# Mutating a minibinder against a DUF1573 domain-containing protein from Pedobacter

Target sequence: MKNKFIYFALLSLIYYSCKPIRKPILNVNHLVYDFKSIGKQDSVAGEFLIRNSGNDDLIIENIAPSCSCTIIGFEKKAIPPGKSALVKFVYKPVPAYDTGKVLKEIVLQANTEERLYVLKIIGSVY

Starting binder: DDEDKEEDKLIKILQRLIQQLQRAMKAKDPEAIEQFADMVREAIRILRKKVTDPKRLKKIQKLLRAARSLLAEVEQ

Every structure and every effect on binding described here was computed, not measured in an experiment.

## Round 1

Gln20His appeared strongly beneficial to predicted binding. The starting binder could not be placed reliably on the target, whereas the mutant settled with His20, in helix 1, lying against target Glu105 and hydrogen bonding to it. The imidazole probably suited that carboxylate by offering both a donor and a flat surface. This became the parent sequence.

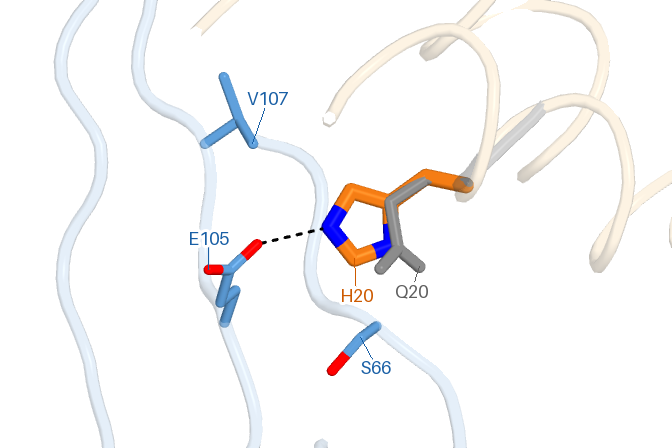
Gln20His near target Ser66, Glu105 and Val107, with the old binder laid onto the new pose (old side chain gray, new orange, target residues blue). Throughout, dashed lines are the polar contacts of just the one model drawn; the discussion ignores those that don't recur across predictions.

## Round 2

Against the parent sequence, Met39Phe, Lys50Arg and Gln61Glu together were predicted to make a better binder, and all were kept. In helix 2, Phe39 retained methionine's contacts with target Asn62, Ile63, Ala64 and Val107 and added Gln109 and Leu116. Lys50 had only grazed target Glu113, but Arg50 hydrogen bonded to its backbone. Position 61, in helix 3, stayed off the interface.

Binder Arg16 also lost an unfavorable approach to target Lys120. The broad ring and the new hydrogen bond were both plausible contributors, but neither was tested alone.

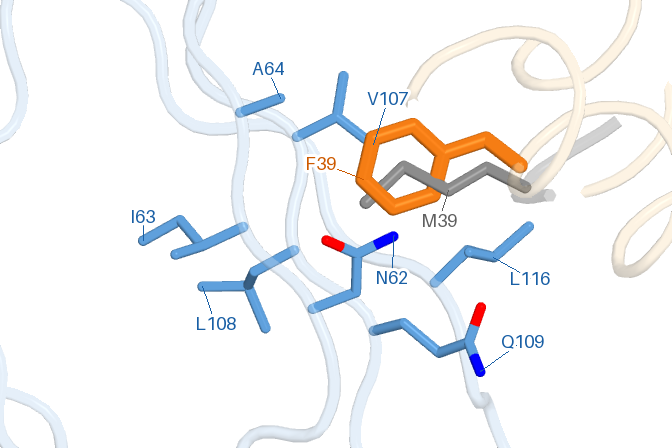
Met39Phe with target Asn62 to Ala64, Val107 to Gln109, and Leu116.

## Round 3

With Gln35Phe, modelled association was heavily disfavored relative to the parent sequence, and the mutation was dropped. Gln35, in helix 2, had hydrogen bonded to the backbone of target Ile63 and rested against Ala64. The mutant had no reliable placement, perhaps because a bulky phenyl ring cannot satisfy the polar edge of a strand.

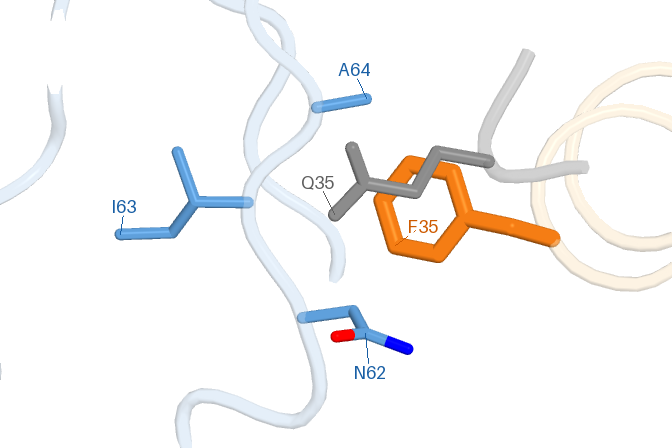
Gln35Phe beside target Asn62, Ile63 and Ala64.

## Round 4

Phe39His with Ala43His appeared severely detrimental to predicted binding, so the parent sequence stayed. Phe39 had covered the patch around target Ile63, Val107 and Leu116, while Ala43, a turn along, just brushed Leu116. No dependable binding mode remained. Polar rings may have suited this greasy surface poorly, or His43 may have crowded it.

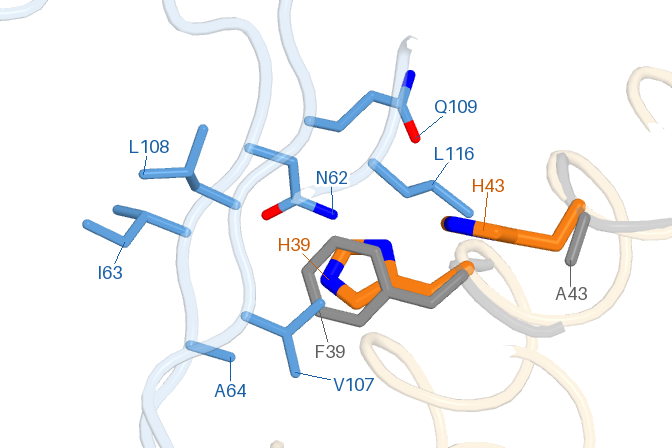
Phe39His and Ala43His, laid onto the parent's pose, near target Ile63, Val107 and Leu116.

## Round 5

Asp29Asn was predicted to leave binding essentially unchanged and was not adopted. Neither side chain at this binder loop position held a lasting contact with the target, so removing the charge presumably mattered little.

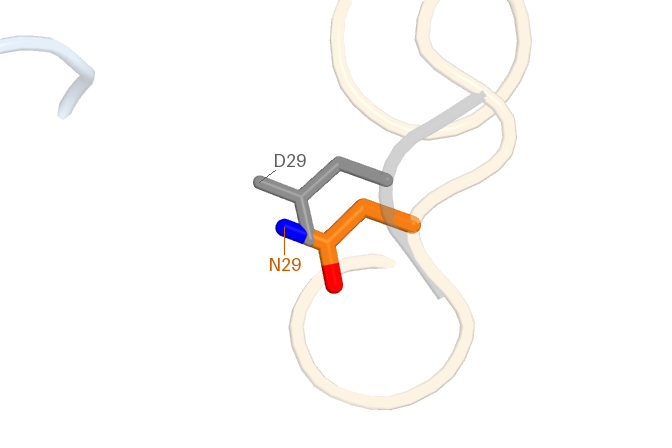
Asp29Asn, with no target residue close enough to draw.

## Round 6

For the binder carrying Arg16Lys, Lys28Gly and Val40Ala, computed association was weaker than for the parent sequence, and the set was discarded. Lys16, in helix 1, kept arginine's salt bridge to target Glu105 and leaned against that residue, but also brought its positive charge near target Lys120.

Positions 28 (loop) and 40 (helix 2) had no persistent target contacts before or after. Repulsion could explain the decline, as could a looser loop or poorer packing within the binder.

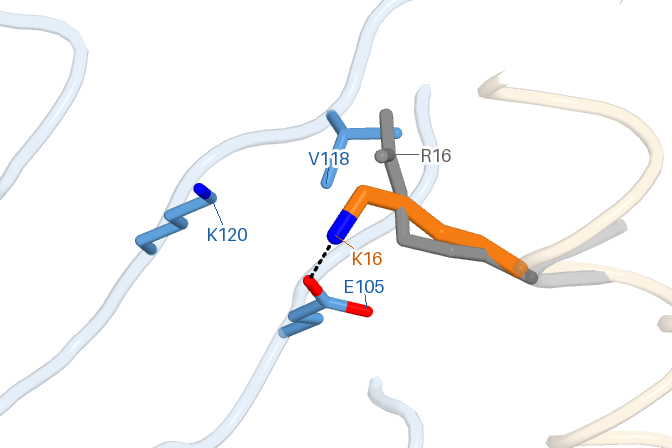
Arg16Lys with target Glu105, Val118 and Lys120.

## Round 7

Glu6Arg, Phe36Tyr and Arg45Ala together appeared very harmful to predicted binding and were rejected. The charge changes looked helpful on paper: Arg6, in helix 1, turned repulsion from target Glu114 into a salt bridge, and Ala45, in helix 2, removed a positive charge near target Arg115.

Phe36, however, had nestled against target Ala64, Pro65, Ser66 and Val107. Tyr36 kept only the Ala64 packing and hydrogen bonded to the Pro65 backbone. The hydroxyl may have pulled the ring out of its seat, though this mutation was not isolated.

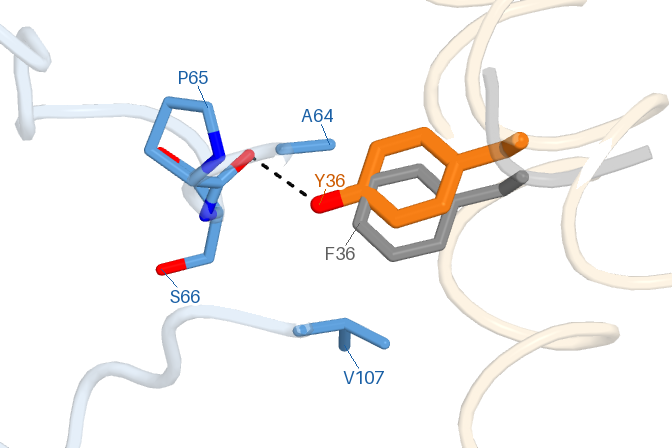
Phe36Tyr with target Ala64, Pro65, Ser66 and Val107.

## Round 8

Against the parent sequence, Ile46Trp was predicted to make a much poorer binder and was dropped. Ile46, in helix 2, had lain against target Arg115 and Leu116. Trp46 touched Glu114 and Arg115 instead, suggesting that the indole was too large to keep the hydrophobic contact with Leu116.

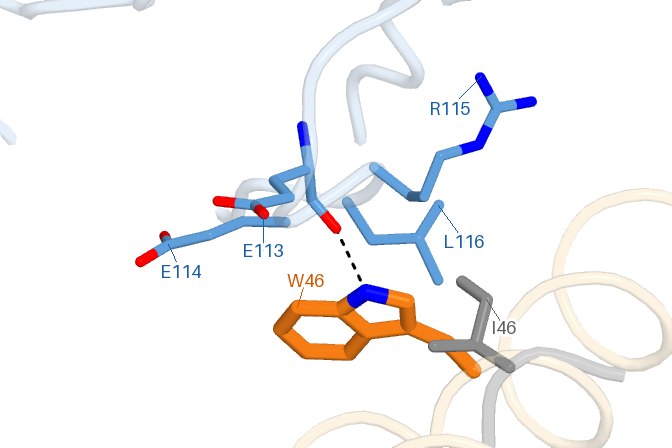
Ile46Trp with target Glu113, Glu114, Arg115 and Leu116.

## Round 9

With Ala32Leu, modelled association was favored over the parent sequence. Ala32, early in helix 2, had made no consistent target contact, while leucine reached target Pro65 and Cys67. The longer side chain probably helped by burying more nonpolar surface, and it was carried forward.

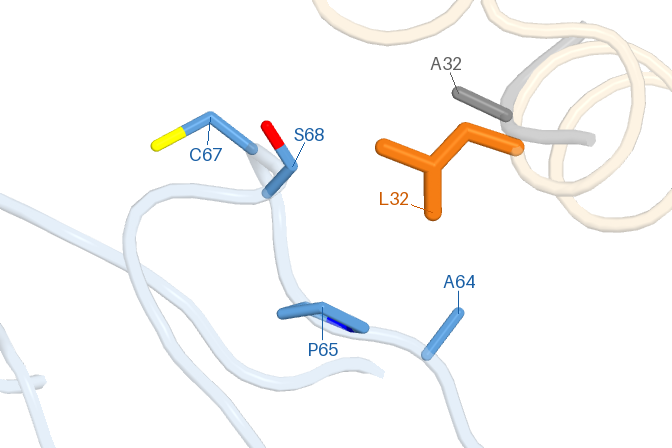
Ala32Leu with target Ala64, Pro65, Cys67 and Ser68.

## Round 10

Ile46Leu appeared inconsequential for predicted binding, and isoleucine was retained. Leucine met the same target residues, Arg115 and Leu116. Taken with the tryptophan result, this suggested that size mattered more here than branching.

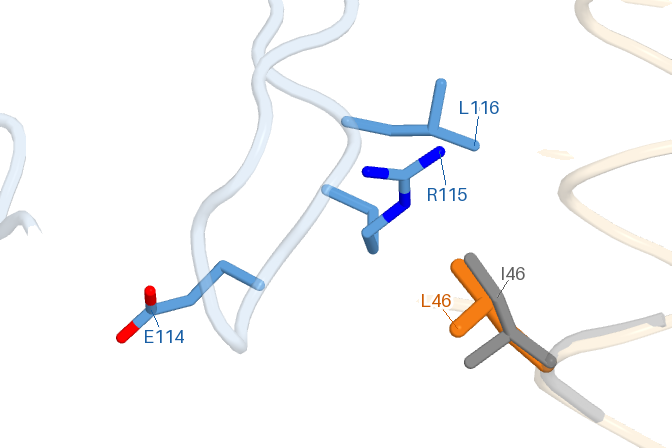
Ile46Leu with target Glu114, Arg115 and Leu116.

## Round 11

Phe39Trp was predicted to leave a poorer binder than the parent sequence and was not kept. Trp39 preserved the phenylalanine's contacts, which now spanned target Asn62 to Ala64 and Val107 to Gln109, and added Leu116 and a hydrogen bond to Gln109.

Elsewhere, though, binder Leu32 lost target Pro65, and binder Gln35 lost its hydrogen bonds to Asn62 and the Ile63 backbone. The larger ring likely gained its contacts by displacing its neighbors on helix 2.

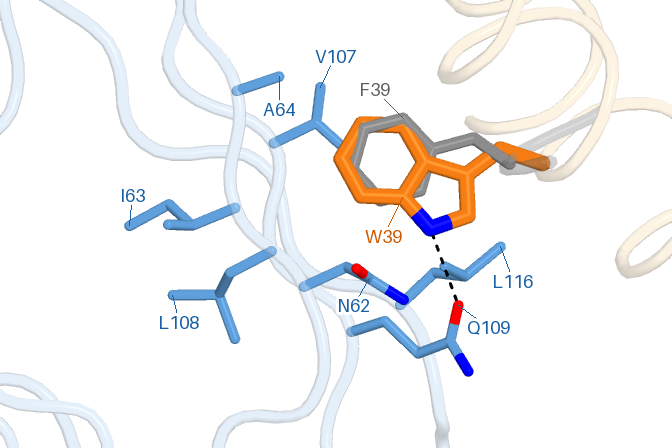
Phe39Trp with target Asn62 to Ala64, Val107 to Gln109, and Leu116.

## Round 12

For the binder carrying Glu42Leu, computed association was on par with the parent sequence, which stayed. Glu42, in helix 2, had touched target Gln109 and Leu116 and formed a salt bridge with Arg115. Leucine traded that bridge for packing against Arg115 and kept the other contacts, while binder Arg45 no longer sat close to Arg115. These effects may have cancelled out.

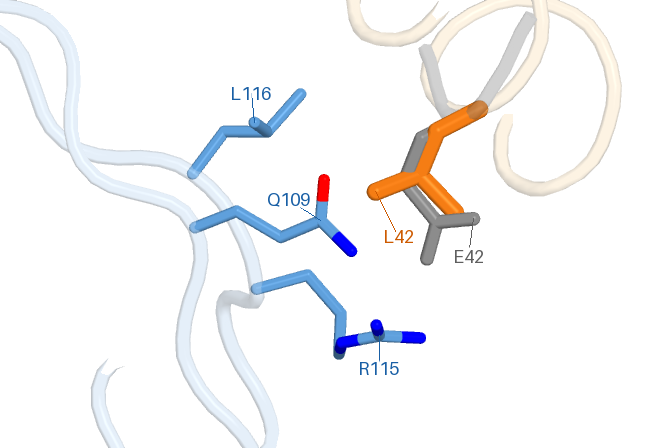
Glu42Leu with target Gln109, Arg115 and Leu116.

## Round 13

Gln35Met, Asp38Thr and Ile46Trp together appeared detrimental to predicted binding and were discarded. Met35 touched target Asn62 and Ala64 but lacked glutamine's hydrogen bonds. Thr38, like the aspartate, only skimmed Asn62 and Gln109. Trp46 again gave up Leu116, this time lying along target Glu113 to Arg115 and hydrogen bonding to the Glu113 backbone.

The contacts did not clearly explain why this decline was milder than with Ile46Trp alone on the earlier parent.

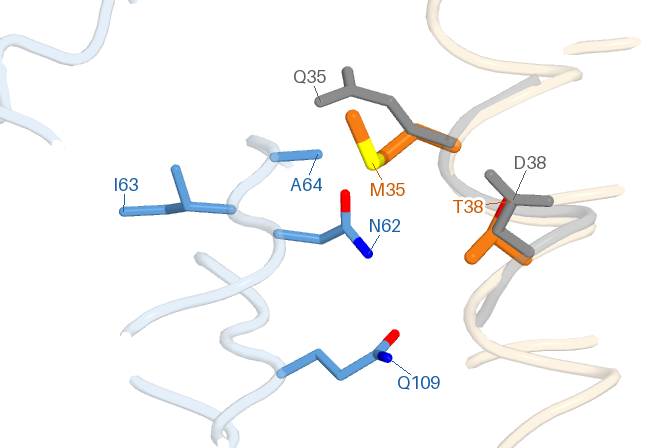
Gln35Met and Asp38Thr with target Asn62, Ile63, Ala64 and Gln109.

## Round 14

Against the parent sequence, Leu32Ala with Phe36Leu was predicted to make a far weaker binder, and both were rejected. Ala32 gave up target Pro65 and Cys67, and Leu36 kept just a glancing contact with Pro65 out of the phenylalanine's whole site. Binder Gln35 also lost its hydrogen bonds, although Phe39 picked up target Leu116.

Reversing round 9 presumably cost something, but the size of the drop suggested that the ring at 36 mattered too.

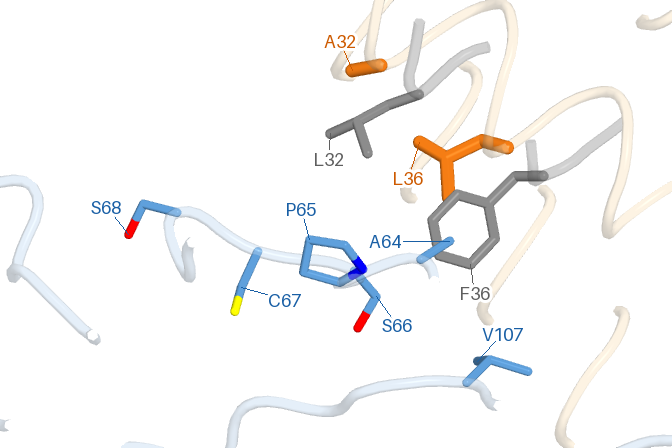
Phe36Leu and Leu32Ala with target Ala64 to Ser68 and Val107.

## Round 15

With Ile13Val and Asp29Glu, modelled association roughly matched the parent sequence, so neither was adopted. In helix 1, the shorter Val13 kept target Val118 but lost Leu116. Glu29 hydrogen bonded to target Ser68, which the aspartate had scarcely reached. Either the changes offset each other or both were minor.

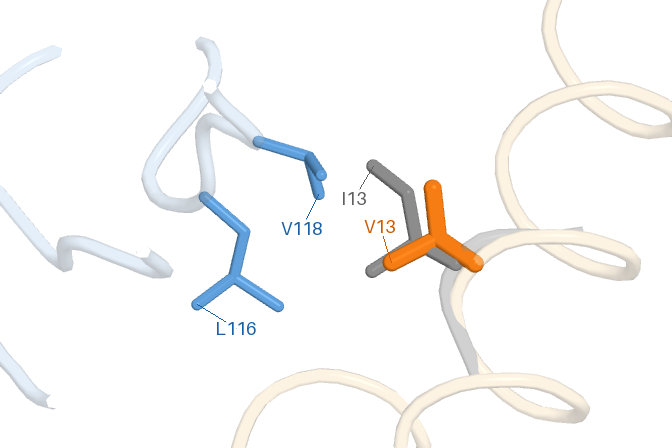
Ile13Val with target Leu116 and Val118.

## Round 16

Leu17Gly with Leu32Phe appeared highly detrimental to predicted binding, and the pair was dropped. Leu17, in helix 1, had rested on target Val107, and Leu32 on Pro65 and Cys67. The mutant could not be positioned with any certainty. Glycine removes a side chain and tends to destabilize helices, while phenylalanine may have been too bulky at 32, so either could have been responsible.

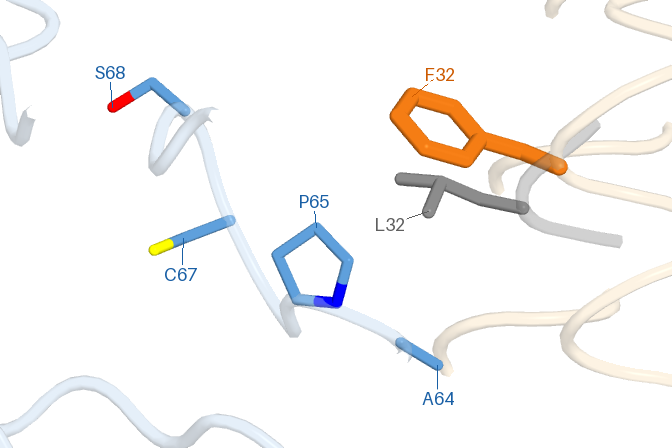
Leu32Phe near target Ala64, Pro65, Cys67 and Ser68.

## Round 17

Against the parent sequence, Lys9Arg with Arg23Asp was predicted to give a better binder, and both helix 1 mutations were kept. Lys9 had made no stable target contact, but Arg9 lay against target Glu114 and hydrogen bonded to the backbones of Glu114 and Leu116. A guanidinium group can donate to several carbonyls at once, making Arg9 the likelier contributor. Position 23 stayed off the interface, though its charge reversal could have acted indirectly.

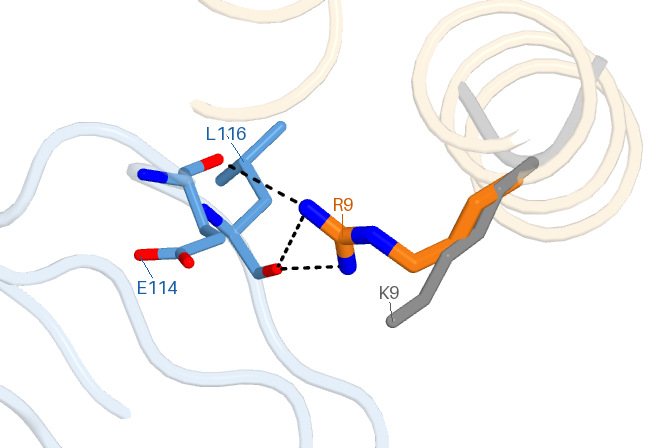
Lys9Arg with target Glu114 and Leu116.

## What the predictions favored

The best design came from round 17 and combined Lys9Arg, Gln20His, Arg23Asp, Ala32Leu, Met39Phe, Lys50Arg and Gln61Glu. It had a confidently modelled interface and was predicted to bind far better than the starting sequence.

Final binder: DDEDKEEDRLIKILQRLIQHLQDAMKAKDPELIEQFADFVREAIRILRKRVTDPKRLKKIEKLLRAARSLLAEVEQ

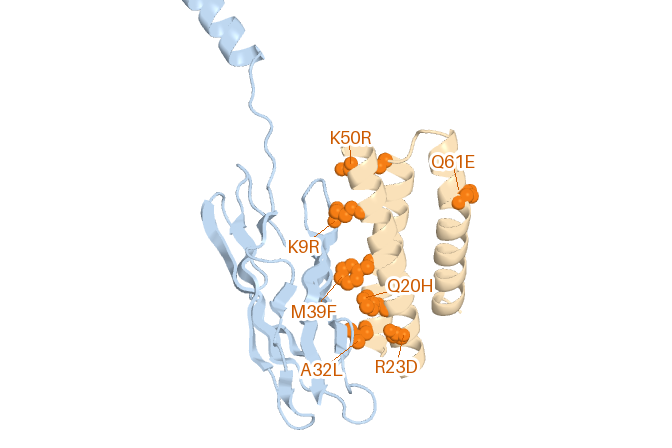
The final complex, with the target pale blue, the binder pale orange and the side chains that differ from the start as orange spheres.

The predictions favored a closely fitted hydrophobic center. On helix 2, that meant phenylalanines at 36 and 39 over the target surface around Ala64 and Val107, leucine at 32 against Pro65 and Cys67, and isoleucine or leucine at 46 against Arg115 and Leu116. Helix 1 added Leu17 on target Val107 and Ile13 on Leu116 and Val118.

Around that center, the favored designs had polar partners for the target: His20 and Arg16 for Glu105, Gln35 for Asn62 and the Ile63 backbone, and Arg9 and Arg50 for the backbone from Glu113 to Leu116. Binder positions 29 and 42 tolerated the substitutions tried.

The clearest things to avoid were tryptophan at 39 or 46 and phenylalanine at 35. With less certainty, since they came in combinations, the predictions also went against polar rings at 36 or 39, smaller residues at 17 or 36, and lysine at 16 near target Lys120. Extra hydrogen bonds or salt bridges did not rescue designs that had lost existing packing.